Researcher: The target is an RNA 2'-phosphotransferase from unclassified Caudoviricetes, possibly one domain of it: MKLYHATDFDNLGKILAEGLKPSAGVIYLAESYEKALAFLSLRNVDTIVVLELEVDIEKCTESFDHNEKMFCSLFHFDTCRAWTYDKTIEVDDIDFSKARKYDRK

The starting nanobody, numbered sequentially along its chain, is: QVQLVETGGGLVQAGGSLRLSCATSGFPVRGNIVGWYRQAPGKERELVASITSRGSLRYADSVKGRFTISRDNAKNTISLEMNSLKPDDTAVYYCNIIIREEPVQVNWGQGTQVTVSS

In silico complex, binder last:
Amino acid sequence: MKLYHATDFDNLGKILAEGLKPSAGVIYLAESYEKALAFLSLRNVDTIVVLELEVDIEKCTESFDHNEKMFCSLFHFDTCRAWTYDKTIEVDDIDFSKARKYDRK
Amino acid sequence: QVQLVETGGGLVQAGGSLRLSCATSGFPVRGNIVGWYRQAPGKERELVASITSRGSLRYADSVKGRFTISRDNAKNTISLEMNSLKPDDTAVYYCNIIIREEPVQVNWGQGTQVTVSS
């Protein structure tokens, strides 16, 4: 299943060296580029990159840590579901040609 | 197309110094992530040093105080000054640029061998 992870562009050097590692035990994954972007857009990050990741959804846990109603209202989404993954996604499993960049003002 | 060519590798005695240079073309080094990575036989590639898009410097713990990364935006080059070299620094060293574009581009050089003898 294709899921999406938003991160600071300046983290890509570390991701390229070590893979995408869990932070505080988990990697947060979203339904789409736009929804991943929304999760990180509430933080003060100048350039966001959203990675498209192929994951086995049976190895993920749905997360309810966020205020879904608030995100749906604020960003005009019908749904804003998230999942957690508790292992490293290795660099060879990341297709950087599918990564999208988003600059803030 | 982006091209990266590393030079300056070679054989050096422990305690010695080398300076690696990476000539880049196709995109400016300014505003992008640039770095040096290394890979020893049988090991995974690791970050040695990088300069973030905002200009912040990052070093692997194993090279702090011995290695210095720099860039020359006018010459479009990235350099790694390596001092107090140890046999454990023996590896192929790769220059890398991560280009802040849509889509994001990750570009590697071909690598240069550094061998540090006892």

Modeller: The structures and effects described here come from prediction and may not reflect real binding.

Researcher: The first variant is S53->R/R58->Y, in the binder's CDR2. Is predicted binding lower or higher?

Modeller: The starting design has no reliable pose, so neither old residue has assignable contacts. Predicted binding is lower. The variant also lacks a reliable pose, leaving no structural explanation, and the start remains the working design.

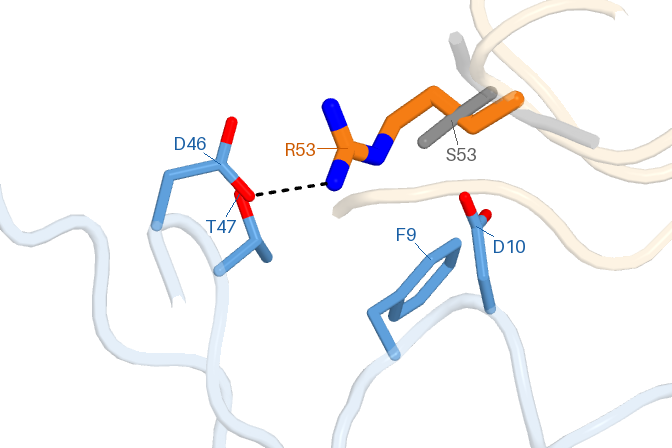
S53->R with target F9, D10, D46 and T47; in close-ups the old side chain is gray, the new one orange and the target's residues blue. Each close-up shows one of several predicted models, with close polar atoms joined by dashes; the description keeps to bonds found in a majority of the models.

Researcher: Does I98->Y/P103->I, at two CDR3 positions with no assignable contacts, tend to improve or spoil modelled binding?

Modeller: It tends to spoil it. The placement stays uncertain, so I cannot say which mutation matters or why.

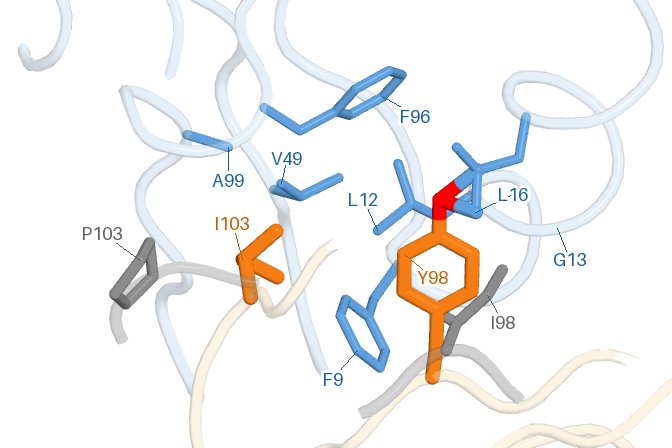
I98->Y/P103->I with target F9, L12, L16, V49 and F96.

Researcher: I33->V/E102->D shortens one side chain in CDR1 and one in CDR3, again without known partners. Stronger or weaker?

Modeller: Stronger, as predicted, and a credible pose appears. Binder V33 rests against target F9, and binder D102 against target K101. An acid plausibly suits that lysine, but the two mutations share the credit. This becomes the working design.

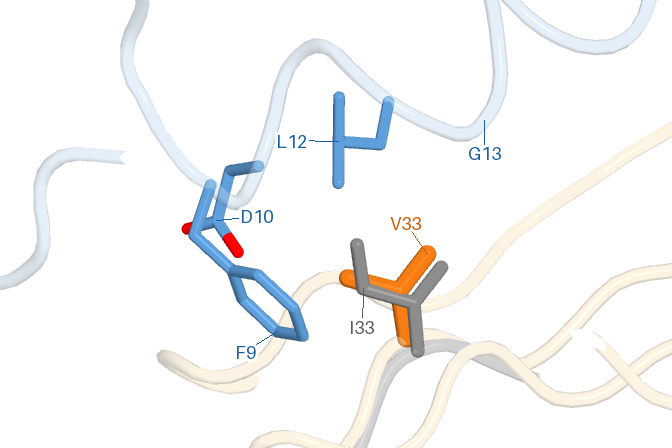
I33->V with target F9, D10, L12 and G13.

Researcher: Binder E101 grazes target K101, and D102 lies against it. Imagine E101->R/D102->E. How would affinity compare?

Modeller: Expected affinity is lower, and the pose becomes uncertain. Arginine may repel the target lysine, or the longer acid may fit poorly. Neither is kept.

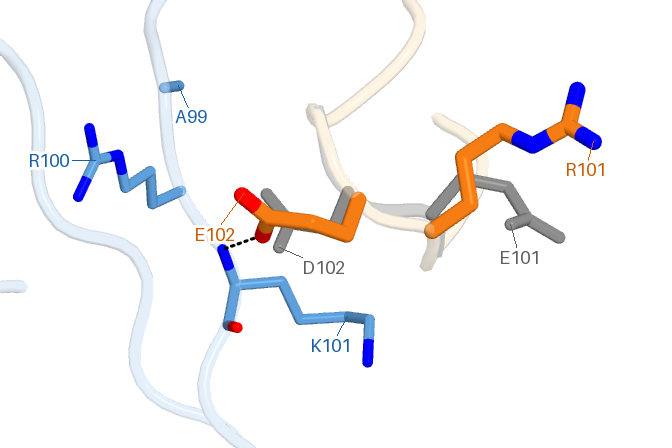
E101->R/D102->E with target A99, R100 and K101.

Researcher: Binder P103, in CDR3, sits against target S97. Claim: P103->S makes a better binder. Agree or disagree?

Modeller: Disagree; it is predicted to bind far worse, with no dependable pose. This single mutation shows that the position matters. Proline restricts the backbone, so it probably holds CDR3 in a shape that serine cannot maintain.

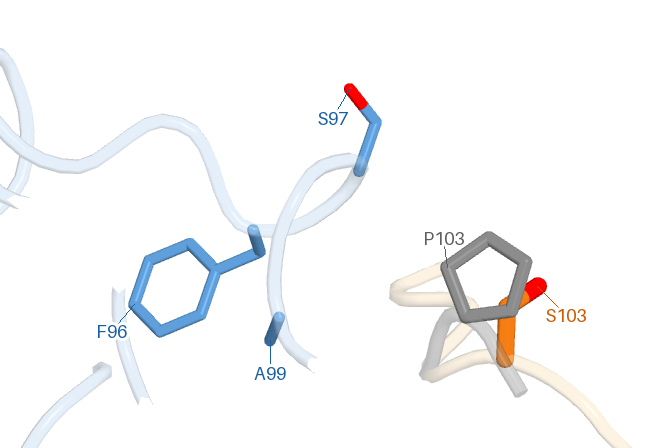
P103->S with target F96, S97 and A99.

Researcher: Binder P28, in CDR1, has no lasting target contact, while T52, in CDR2, touches target D10. Does P28->A/T52->N bind more tightly?

Modeller: Yes, more tightly in the prediction, and both mutations join the working design. A28 still makes no lasting contact and N52 still touches target D10. An amide is a reasonable neighbour for an acid, but the contacts do not explain the gain.

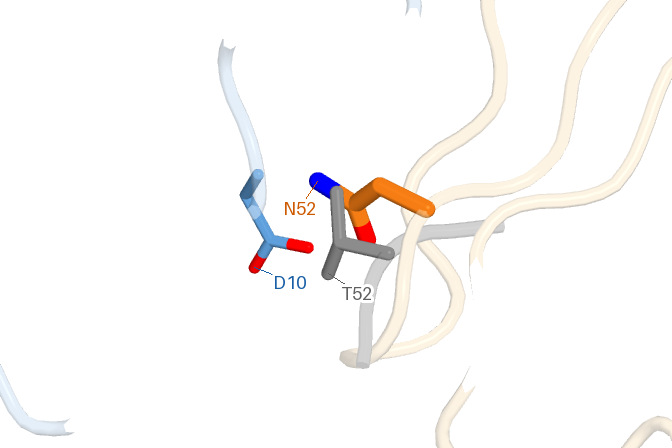
T52->N with target D10.

Researcher: Binder I98, in CDR3, nestles against target F9, L12 and L16, and P103 now just brushes target S97 and A99. Is binding lower or higher after I98->W/P103->Y?

Modeller: Predicted binding is much lower, and no clear pose survives. Tryptophan may be too bulky for that hydrophobic helix face, though losing the proline could be enough by itself.

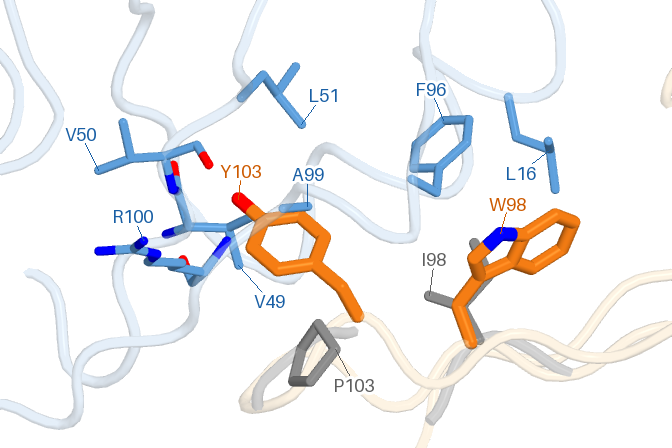
I98->W/P103->Y with target L16, V49, F96 and A99.

Researcher: Binder N32, in CDR1, lightly touches target F9, as P103 does target S97 and A99. Does N32->R/P103->T improve or spoil binding?

Modeller: It spoils modelled binding badly, and the pose is unresolved. That fits a need for proline at binder position 103, so it says little about the arginine.

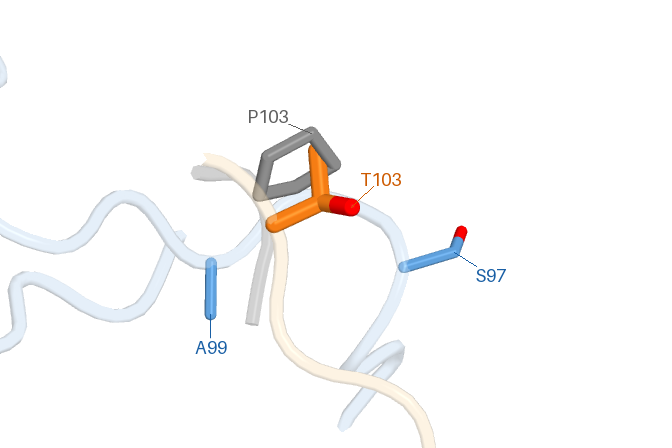
P103->T with target S97 and A99.

Researcher: V33->I restores the original CDR1 residue where valine meets target F9. Stronger or weaker?

Modeller: Predicted to be stronger, so it is carried forward. I33 reaches both F9 and D10 on the target, its extra carbon probably filling the space better. Elsewhere, binder R100 gains a salt bridge to target D103, while binder Y37 loses a hydrogen bond to the backbone of target G13. In hindsight, E102->D was probably the useful half of I33->V/E102->D.

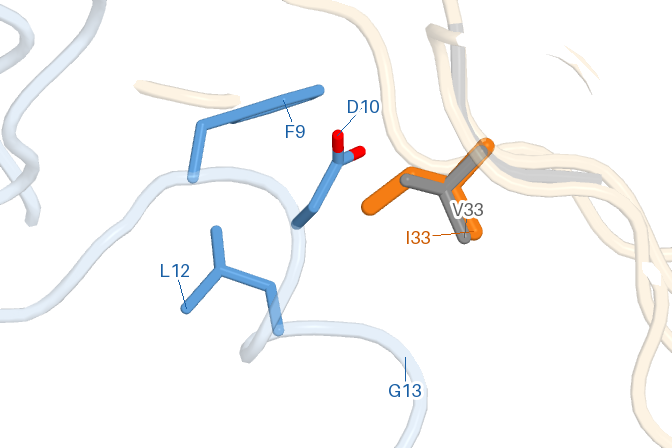
V33->I with target F9, D10, L12 and G13.

Researcher: Binder S53 touches target F9 and hydrogen-bonds to target D10 through both backbone and side chain. How would affinity compare with only S53->T?

Modeller: Computed affinity is lower. T53 keeps those bonds and adds packing against target D10, while binder R58 meets target K14 and binder V104 meets target F9. However, binder R100 loses its hydrogen bond to target T47 and its salt bridge to target D103. The added methyl may nudge the whole binder out of position, so serine stays.

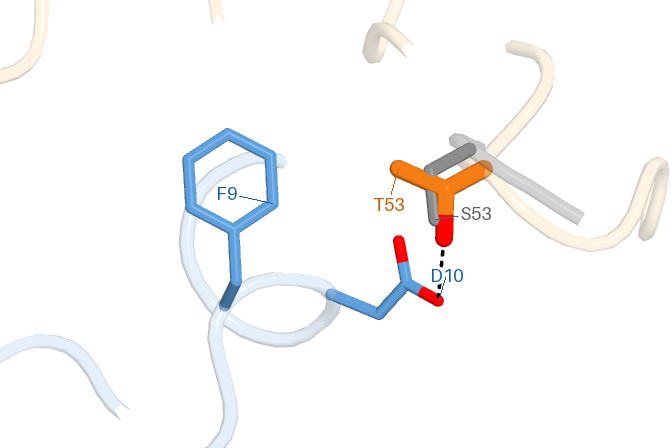
S53->T with target F9 and D10.

Researcher: Take that same serine, on target F9 and D10, and binder E101, which skims target K101. Claim: S53->H/E101->V binds better.

Modeller: Disagree; it is predicted to bind worse. H53 keeps the hydrogen bonds and packs against both target residues, and V101 still only skims the lysine. Binder N52 gains a hydrogen bond to target D10, but binder R58 presses against the like-charged target K14. That repulsion, or the loss of an acid near target K101, may outweigh the added contacts.

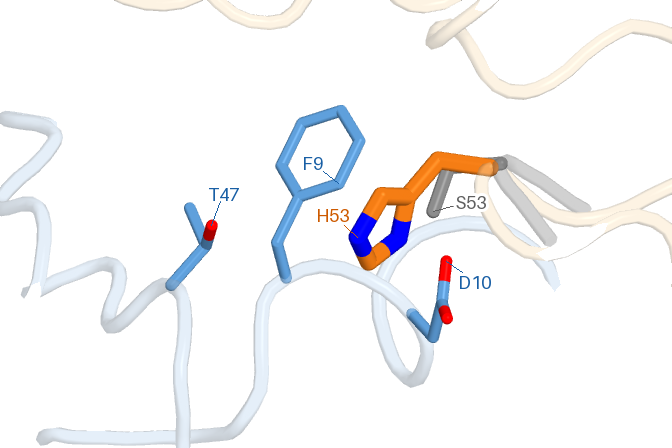
S53->H with target F9, D10 and T47.

Researcher: Binder I98 covers target F9, L12 and L16, and P103 rests on target S97. Does I98->V/P103->V bind more tightly?

Modeller: No, far less tightly by prediction, and without a trustworthy pose. Valine may underfill the hydrophobic patch, but the missing proline again prevents a clean reading.

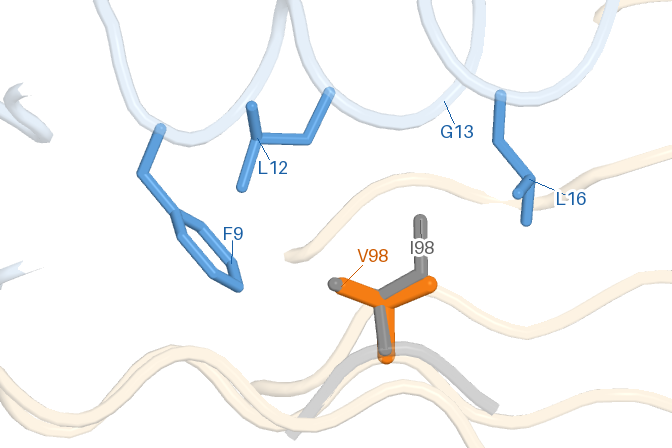
I98->V with target F9, L12, G13 and L16.

Researcher: N96->A/I98->W changes a CDR3 asparagine that brushes target L16 and the isoleucine on target F9, L12 and L16. Lower or higher?

Modeller: Much lower predicted binding, with no settled pose. Here P103 is intact, which strengthens the suspicion that tryptophan crowds the helix face, although N96->A may contribute.

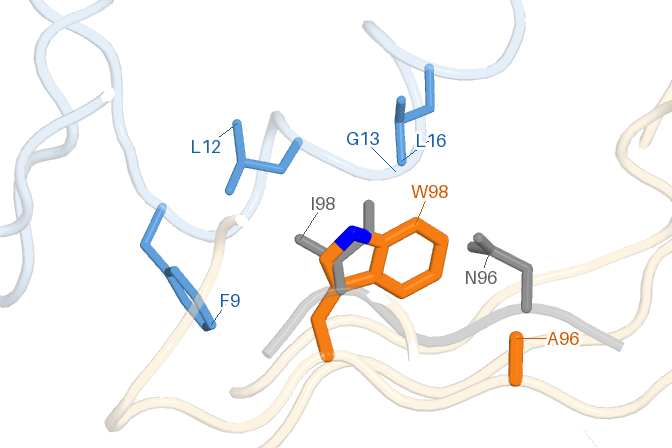
N96->A/I98->W with target F9, L12, G13 and L16.

Researcher: Binder G31, in CDR1, grazes target F9. V104, in CDR3, fits against target L12, V49 and A99, with a backbone-to-backbone hydrogen bond to A99. Does G31->S/V104->L improve or spoil binding?

Modeller: It severely spoils predicted binding and leaves the pose in doubt. Valine favors an extended backbone, and leucine may disturb that pairing or overfill the site. Serine could also disrupt a CDR1 bend that needs glycine.

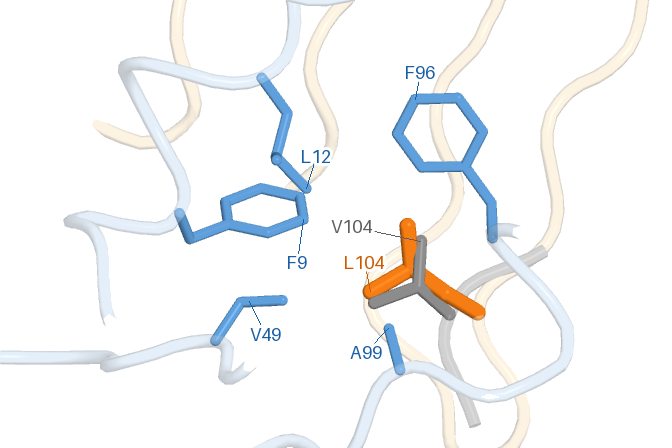
V104->L with target F9, L12, V49, F96 and A99.

Researcher: Binder N52 lies against target D10, and P103 against target S97. Is N52->R/P103->E stronger or weaker?

Modeller: Far weaker in the model, with no reliable placement. Arginine might seem a good match for the target aspartate, but any benefit could be hidden by removing the proline.

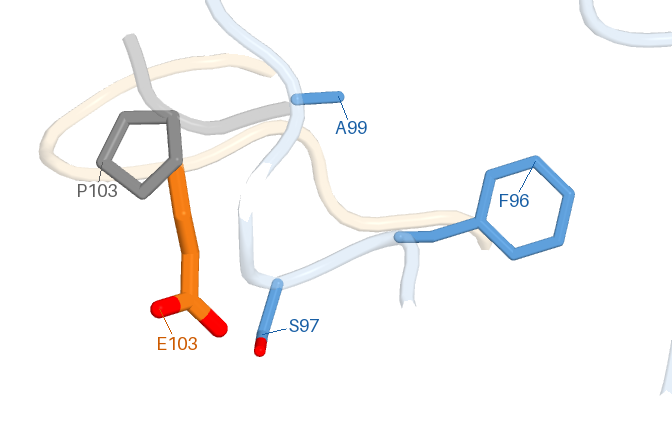
P103->E with target F96, S97 and A99.

Researcher: Imagine S53->R/I98->S, replacing the serine on target F9 and D10 and the isoleucine on target F9, L12 and L16. How would affinity compare?

Modeller: Expected affinity is much lower, and the pose is no longer credible. A small polar residue at binder position 98 would leave the hydrophobic patch poorly covered, and arginine may be too large for position 53. Their effects cannot be separated.

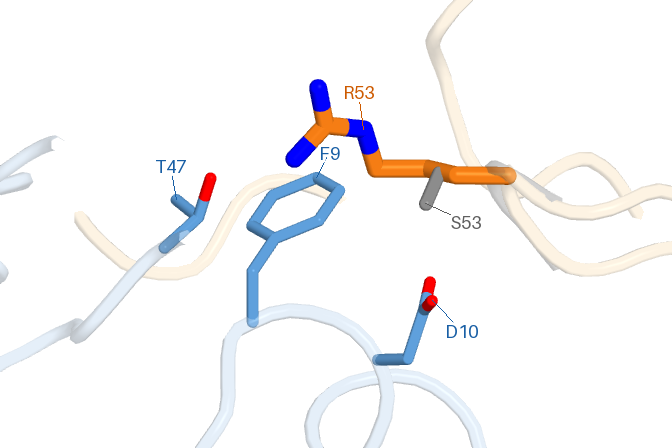
S53->R with target F9, D10 and T47.

Researcher: Binder R54, in CDR2, forms salt bridges with target D10 and D46. Binder D102 lies along target K101 and hydrogen-bonds to its backbone. Claim: R54->H/D102->L binds better.

Modeller: Disagree; predicted binding is worse. H54 touches target D46 and hydrogen-bonds to both acids, but the salt bridges are gone. L102 retains only a hydrogen bond from its own backbone to target K101. Framework contacts shift too, and binder R58 loses its salt bridge to target E18. Weaker charge pairing is a likely cause.

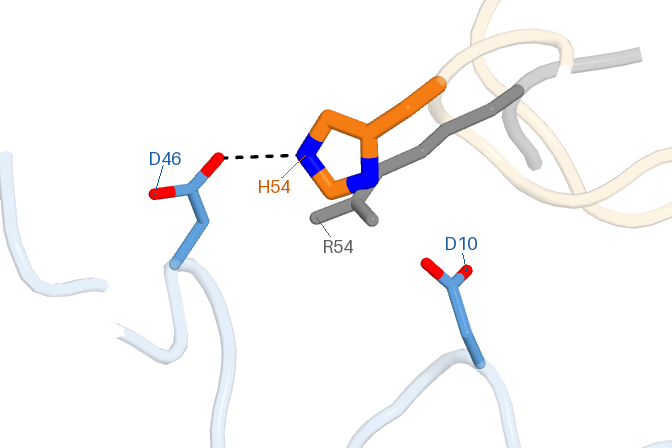
R54->H with target D10 and D46.

Researcher: Again binder R54 bridges target D10 and D46, while binder E101 just reaches target K101. Does R54->K/E101->D bind more tightly?

Modeller: Yes, it is predicted to, and both mutations are kept. K54 bridges only target D10, and D101 makes the same faint contact as glutamate did. Both preserve their charge, but the contacts do not explain the improvement.

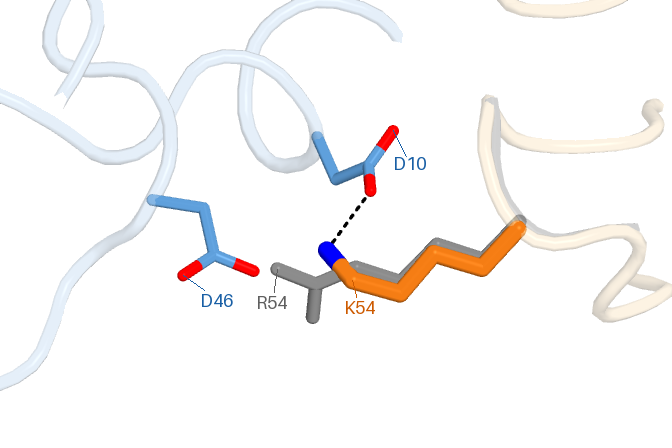
R54->K with target D10 and D46.

Researcher: Which design is best overall?

Modeller: That one, carrying P28->A/T52->N/R54->K/E101->D/E102->D relative to the start. Its predicted binding is far better than the start's, and its modelled interface is well defined. The sequence is: QVQLVETGGGLVQAGGSLRLSCATSGFAVRGNIVGWYRQAPGKERELVASINSKGSLRYADSVKGRFTISRDNAKNTISLEMNSLKPDDTAVYYCNIIIRDDPVQVNWGQGTQVTVSS

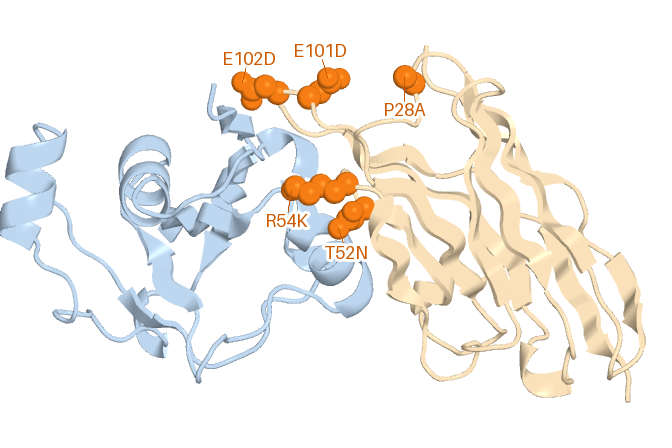
The whole final complex, with the target pale blue, the binder pale orange and side chains that differ from the start as orange spheres.

Researcher: What does this target want from a binder?

Modeller: The predictions favor medium-sized hydrophobic side chains over the target's helical patch of F9, L12 and L16. Binder I98 touches all three, I33 covers F9, and V104 meets L12 while pairing with the backbone of target A99. Binder V106 and framework residues Y37, L47 and W108 extend the cover around target L16 and A17.

Around that core, they favor polar and charged partners. Target D10 takes binder N52, a small hydrogen-bonding S53 and a positive K54. Binder R58 pairs with target E18, binder R100 with target D103, and a short acid at binder position 102 lies along target K101.

The clearest things to avoid are replacing binder P103, which probably shapes CDR3, and enlarging S53, since even threonine lowers predicted binding. On the weaker evidence of paired mutations, the predictions also favor keeping I98 and V104 at their present size, and retaining the positive charge at binder position 54 and the acids at 101 and 102.